The starting design is an 87-residue helical minibinder set against 30S ribosomal protein S6 from Anthocerotibacteraceae.

Target: MNLQVLMRRYEAMYILRPTLTEEELEQSVNLFEQTLRSQGVEDLATERRGKRRLAYEIQKNKEGIYIQMTYSATGPINAELERMLRLNESVLRHSIFREGDE

Starting design: SEKEEEGRAEVRATFEKVRRTGSRSKLERLLFLLKVVPLPEEEALEVYRVLKGFSDEVAKRLYEIYRKSFGESSPLVREIKRKYIDR

The binder's helix 2 lies across the target's sheet, helix 1 makes salt bridges alongside it, and helix 4 and the loop after helix 2 meet the target's loop around Ala55. All structures here are predicted, and every verdict on binding is computed from them, not measured. Each variant is made from the current lead, initially the starting design, and compared with it. Substitutions always refer to the binder.

## Variant 1

Binder Val37, in the loop, grazes target Ala55 and Tyr66, while Ser69 in helix 4 grazes Ala55 and Tyr56. Is p.Val37Phe/p.Ser69Met a predicted improvement?

Result: No, a step backward. Phe37 rests against target Arg52 and Tyr66, and Met69 adds little. Binder Val36 loses target Arg93 and Ser23 its hydrogen bond to Asp101, so the added bulk may shift the fit.

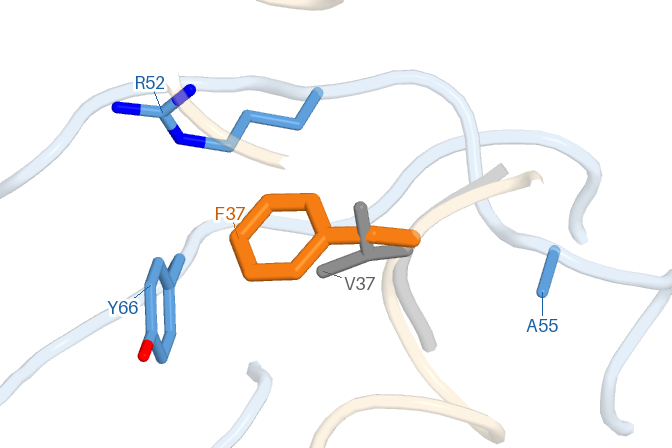
The p.Val37Phe site near target Arg52, Ala55 and Tyr66, with the old side chain gray, the new one orange and target residues blue. These views use one predicted model apiece and draw its polar contacts as dashes; the text follows the consensus of the predictions, so the two can differ.

## Variant 2

Binder Arg29 in helix 2 forms a salt bridge with target Glu11 and leans on Phe97; Ile65 in helix 4 skims Tyr56. Does p.Arg29Asp/p.Ile65Val tighten or loosen predicted binding?

Result: Loosened greatly, by the look of it, with no reliable placement. Aspartate could repel target Glu11, though Val65 may contribute.

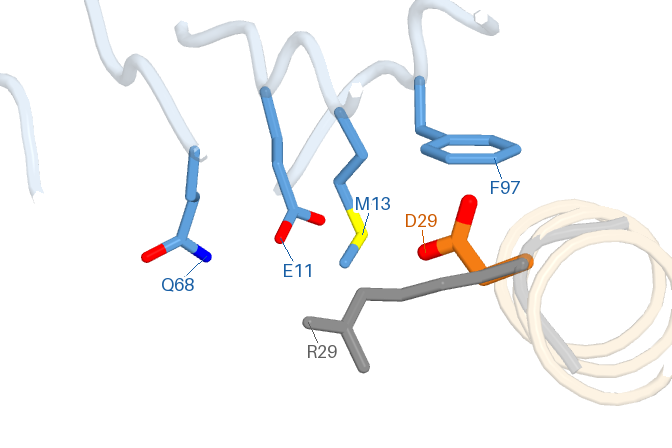
The p.Arg29Asp substitution overlaid on the lead's pose, near target Glu11 and Phe97.

## Variant 3

In helix 2, binder Phe32 covers target Met13, Arg93, His94, Ser95 and Phe97, and Leu33 also meets Met13. Ile65 skims Tyr56. Is p.Phe32His/p.Leu33Gln/p.Ile65Val expected to bind less well?

Result: Yes, far less well, and its position is uncertain. Polar side chains probably suit the greasy patch around target Met13 poorly.

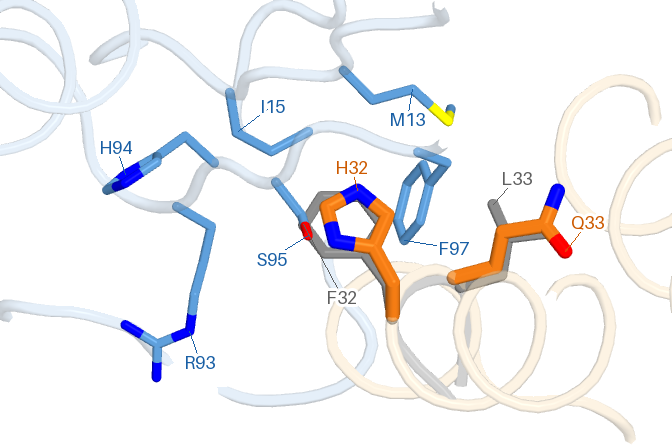
The p.Phe32His/p.Leu33Gln pair overlaid on the lead's pose, near target Met13 and Phe97.

## Variant 4

Binder Ser25 in helix 2 hydrogen-bonds to target Arg98's backbone and touches Asp101; Phe32 and Leu33 cover Met13. Might p.Ser25Asn/p.Phe32Asp/p.Leu33Asp make a weaker predicted binder?

Result: Yes, much weaker, with no dependable docking. Burying carboxylates against a hydrophobic surface is likely costly.

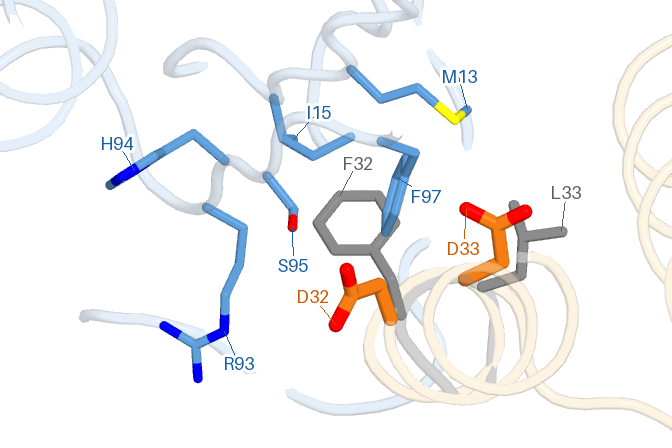
The p.Phe32Asp/p.Leu33Asp pair overlaid on the lead's pose, near target Met13 and Phe97.

## Variant 5

Binder Arg29 pairs with target Glu11, and Ile65 brushes Tyr56. Does p.Arg29Leu/p.Ile65Trp outperform the current lead in predicted binding?

Result: No, it underperforms badly and finds no settled position. Leucine cannot form the salt bridge, and tryptophan may crowd helix 4.

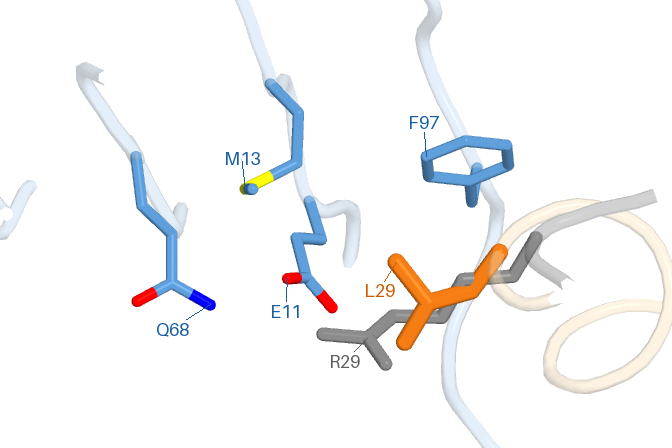
The p.Arg29Leu site near target Glu11 and Phe97.

## Variant 6

Binder Gly7 in helix 1 grazes target Arg52, Phe32 lies on the sheet, and Val37 grazes Ala55 and Tyr66. Is p.Gly7Gln/p.Phe32Tyr/p.Val37Ile a predicted improvement?

Result: No, a large step backward, with no trustworthy pose. Every side chain grows, so crowding is plausible, but its source is unclear.

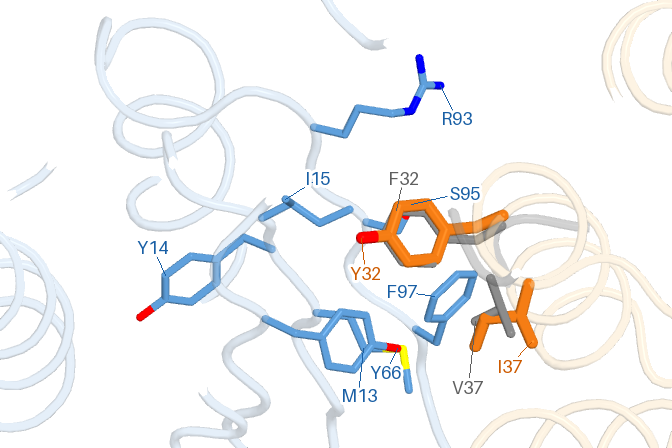
The p.Phe32Tyr/p.Val37Ile pair near target Met13, Tyr66 and Phe97.

## Variant 7

Binder Ser25 bonds to target Arg98's backbone. In helix 4, the binder's own Tyr66 makes no lasting contact, and Ser69 grazes target Ala55 and Tyr56. Does p.Ser25Asp/p.Tyr66Phe/p.Ser69His tighten or loosen modelled binding?

Result: Loosened, it seems. Asp25 gains a salt bridge with target Arg98 and His69 meets Ala55, while Phe66 stays clear. Binder Lys35 loses target Tyr56 and Ser23 loses Asp101, perhaps outweighing the gains.

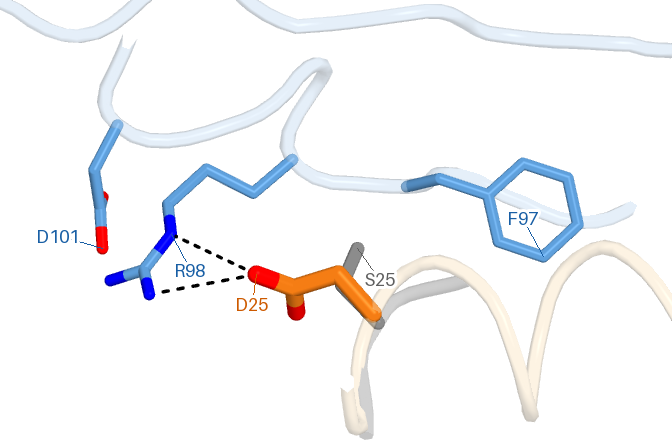
The p.Ser25Asp site near target Phe97, Arg98 and Asp101.

## Variant 8

Binder Glu10 in helix 1 pairs with target Arg49 but sits near the like-charged Glu11; Ser25 bonds to Arg98's backbone. Is p.Glu10Asp/p.Ser25Asp expected to bind less well?

Result: No, it is predicted to bind better and becomes the current lead. Asp25 forms a salt bridge with target Arg98. The shorter Asp10 only brushes target Tyr66, giving up Arg49 but escaping Glu11. Less repulsion may help, though neither substitution is tested alone.

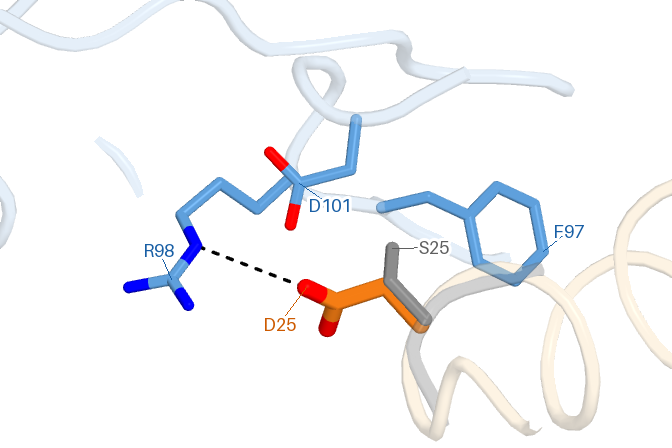
The p.Ser25Asp site beside target Phe97, Arg98 and Asp101.

## Variant 9

In helix 2, binder Glu28 lies against target Phe97 and Leu34 skims Ala55. Might p.Glu28Leu/p.Leu34Asp weaken predicted binding?

Result: Yes, greatly. Leu28 only grazes Phe97, and Asp34 still skims Ala55. Binder Glu6 and Asp25 lose their salt bridges, and Val36 its backbone bond to target Ala55. Charging a largely inward-looking leucine position may unsettle the helix.

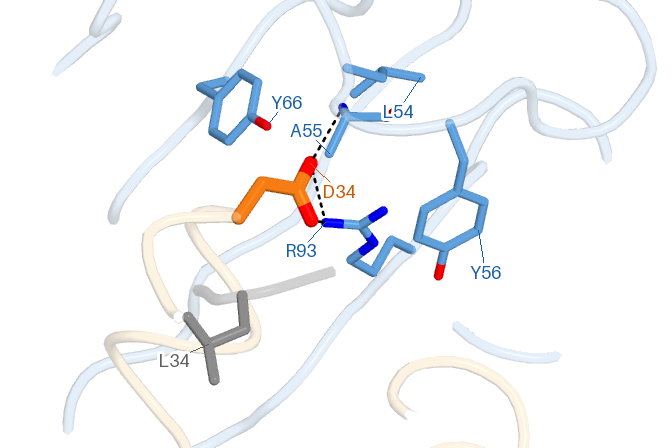
The p.Leu34Asp site near target Ala55 and Tyr56.

## Variant 10

Binder Lys17 in helix 1 pairs with target Glu102, Lys35 in helix 2 leans on Tyr56, and loop residue Pro38 nestles against Arg53, Leu54 and Ala55. Does p.Lys17Asn/p.Lys35Trp/p.Pro38Val outperform the lead in predicted binding?

Result: No, it falls far short. Trp35 reaches target Ala55, Tyr56, Ile58 and Arg93, but Val38 loses contact, and the salt bridges from binder positions 4, 6 and 17 vanish. Broader local contact apparently cannot repay those losses.

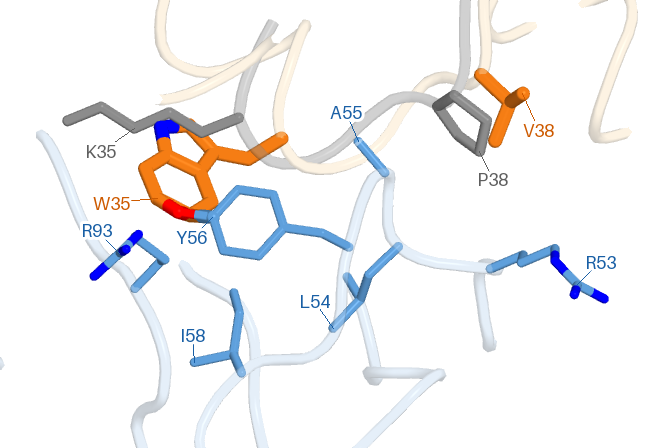
The p.Lys35Trp/p.Pro38Val pair near target Arg53, Ala55, Tyr56 and Arg93.

## Variant 11

Binder Phe32 covers the sheet, while Ile65 and Ser69 lightly touch target Tyr56. Is p.Phe32Asp/p.Ile65Gln/p.Ser69Gly a predicted improvement?

Result: No, a major setback, with no credible placement. Losing the aromatic ring is a likely cause, although glutamine and glycine could also destabilize helix 4.

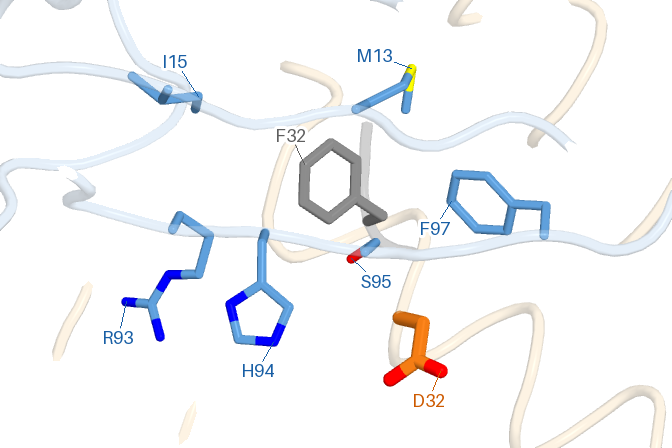
The p.Phe32Asp site near target Met13, Arg93 and Phe97.

## Variant 12

Binder Lys35 and helix 4's Lys68 both rest on target Tyr56, with Lys68 near the like-charged Arg93. Does p.Lys35Pro/p.Lys68Phe tighten or loosen modelled binding?

Result: Loosened sharply, it appears. Both new residues keep Tyr56, and Pro35 gains a backbone bond to target Ala55, but binder Glu4, Glu6 and Lys17 lose their salt bridges. Proline may distort helix 2 and shift the binder.

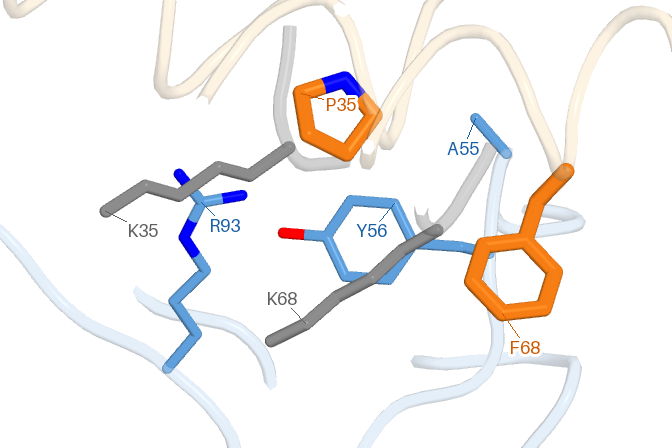
The p.Lys35Pro/p.Lys68Phe pair near target Ala55, Tyr56 and Arg93.

## Variant 13

Binder Asp10 brushes target Tyr66, Arg29 pairs with Glu11 and touches Met13 and Phe97, and Ile65 skims Tyr56. Is p.Asp10Phe/p.Arg29Gln/p.Ile65Trp expected to bind less well?

Result: Yes, far less well, and it cannot be placed reliably. Losing arginine's charge may matter, but every Arg29 replacement so far also alters Ile65.

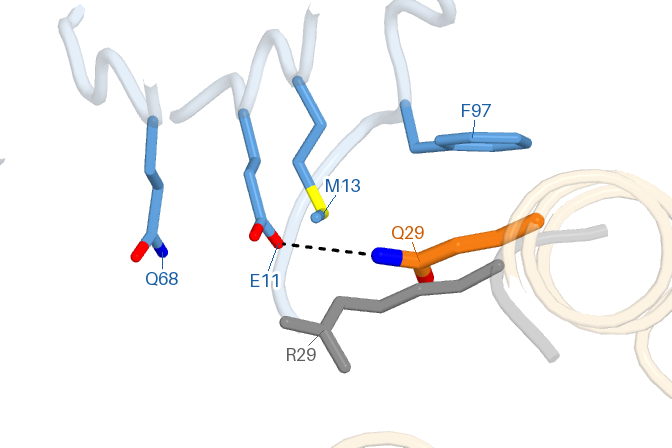
The p.Arg29Gln site near target Glu11, Met13 and Phe97.

## Variant 14

Binder Thr21 in helix 1 has no stable target contact, and Lys35 leans on target Tyr56. Might p.Thr21Asn/p.Lys35Tyr make a weaker predicted binder?

Result: Yes, much weaker. Tyr35 meets target Tyr56 and Arg93 and Asn21 stays clear, while binder Lys17 and Asp25 lose their salt bridges. As with tryptophan, a bulky ring here may disturb distant contacts.

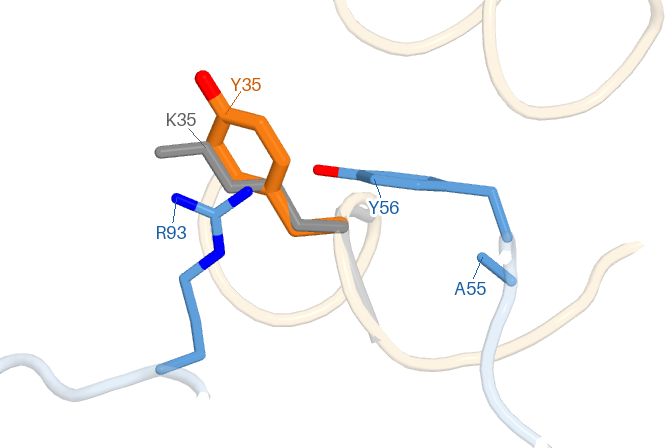
The p.Lys35Tyr site near target Ala55, Tyr56 and Arg93.

## Variant 15

Binder Lys26 in helix 2 grazes target Asp101, and Ser69 grazes Ala55 and Tyr56. Does p.Lys26Leu/p.Ser69Ala outperform the lead in predicted binding?

Result: No, they perform alike, and the lead stays. Leu26 loses contact, Ala69 sits much as serine does, and binder Val36 loses its backbone bond to target Ala55. These contacts seem dispensable.

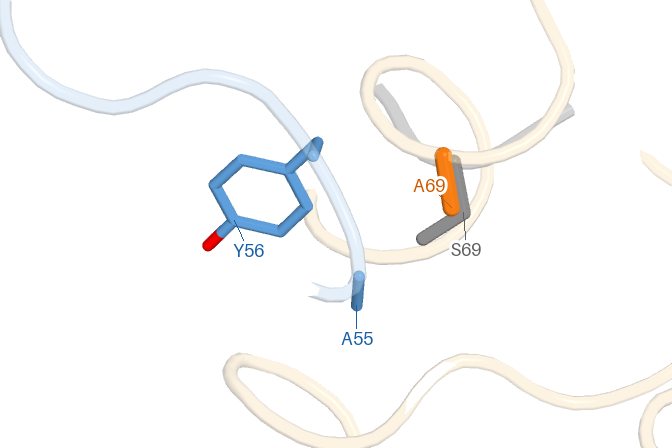
The p.Ser69Ala site near target Ala55 and Tyr56.

## Variant 16

Binder Glu2 in helix 1 and Lys60 in helix 4 make no lasting target contact; Lys35 leans on target Tyr56. Is p.Glu2Pro/p.Lys35Gln/p.Lys60Arg a predicted improvement?

Result: Yes, an improvement, and it becomes the current lead. Gln35 stays against target Tyr56 and hydrogen-bonds to both it and Arg93, although binder Val36 loses its backbone bond to Ala55. A neutral amide plausibly suits Arg93 better than a positive lysine. Pro2 and Arg60 remain off the interface but could contribute indirectly.

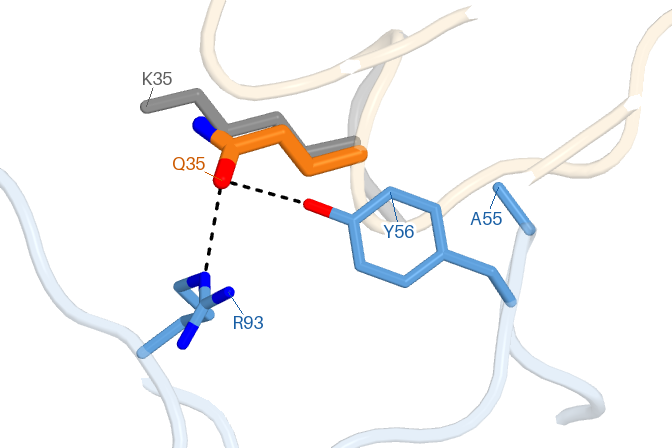
The p.Lys35Gln site near target Ala55, Tyr56 and Arg93.

## Variant 17

In this lead, binder Asp25 only grazes target Phe97 and Arg98, Phe32 covers the sheet, and Leu34 skims Ala55. Does p.Asp25Ser/p.Phe32Tyr/p.Leu34Val tighten or loosen modelled binding?

Result: Loosened, by the look of it. Ser25 bonds to target Arg98's backbone, Tyr32 keeps phenylalanine's partners, and Val34 still skims Ala55. Binder Val36 regains its bond to Ala55, but Leu33 loses Met13, suggesting poorer hydrophobic packing.

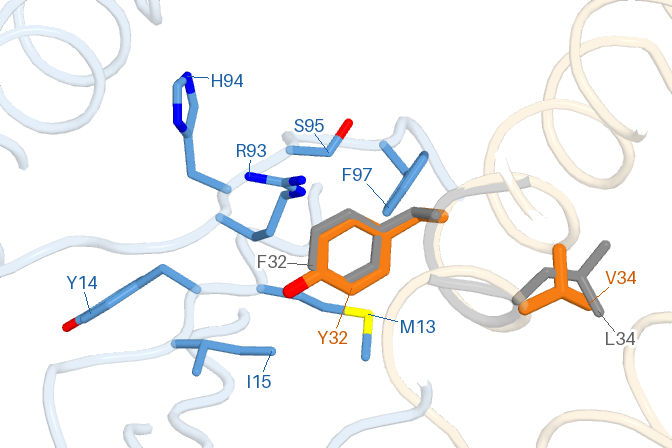
The p.Phe32Tyr/p.Leu34Val pair near target Met13, Arg93 and Phe97.

## What the target wants

The best design is variant 16, carrying p.Glu2Pro/p.Glu10Asp/p.Ser25Asp/p.Lys35Gln/p.Lys60Arg. It has a confidently modelled interface and is predicted to bind far better than the start.

Final design: SPKEEEGRADVRATFEKVRRTGSRDKLERLLFLLQVVPLPEEEALEVYRVLKGFSDEVARRLYEIYRKSFGESSPLVREIKRKYIDR

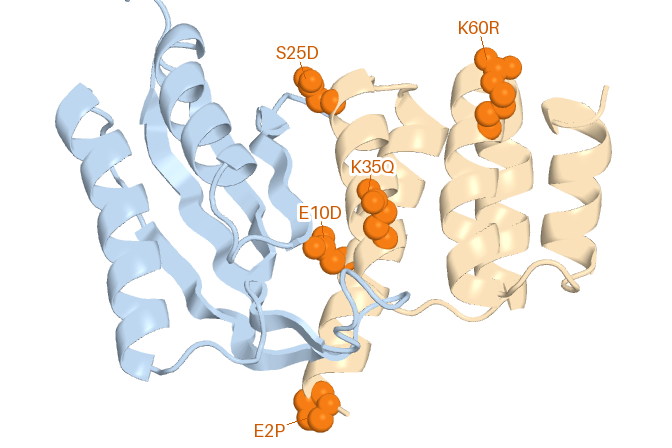
The final complex, with the target pale blue, the binder pale orange and side chains that differ from the start as orange spheres.

Substitutions always come in groups, so preferences at single positions are inferences. The predictions favor a hydrophobic center: binder Phe32 and Leu33 over target Met13 and its neighbors, Val36 against Ile15, Leu54, Tyr66 and Arg93, and Pro38 against the stretch from Arg53 to Ala55.

Around it, they favor complementary polar groups: binder Arg29 opposite target Glu11, Glu4 and Glu6 facing the target's Arg49, Arg52 and Arg53, and a neutral hydrogen-bonding glutamine at 35 between Tyr56 and Arg93. Aspartates at binder positions 10 and 25 are favored together, although Asp25's salt bridge does not persist.

The predictions argue against polar or charged replacements at binder positions 32 to 34, aromatic rings or proline at 35, and extra bulk at 37 or 69. Binder Ile65 is also best kept: it hardly meets the target, yet every variant that changes it lacks a reliable pose.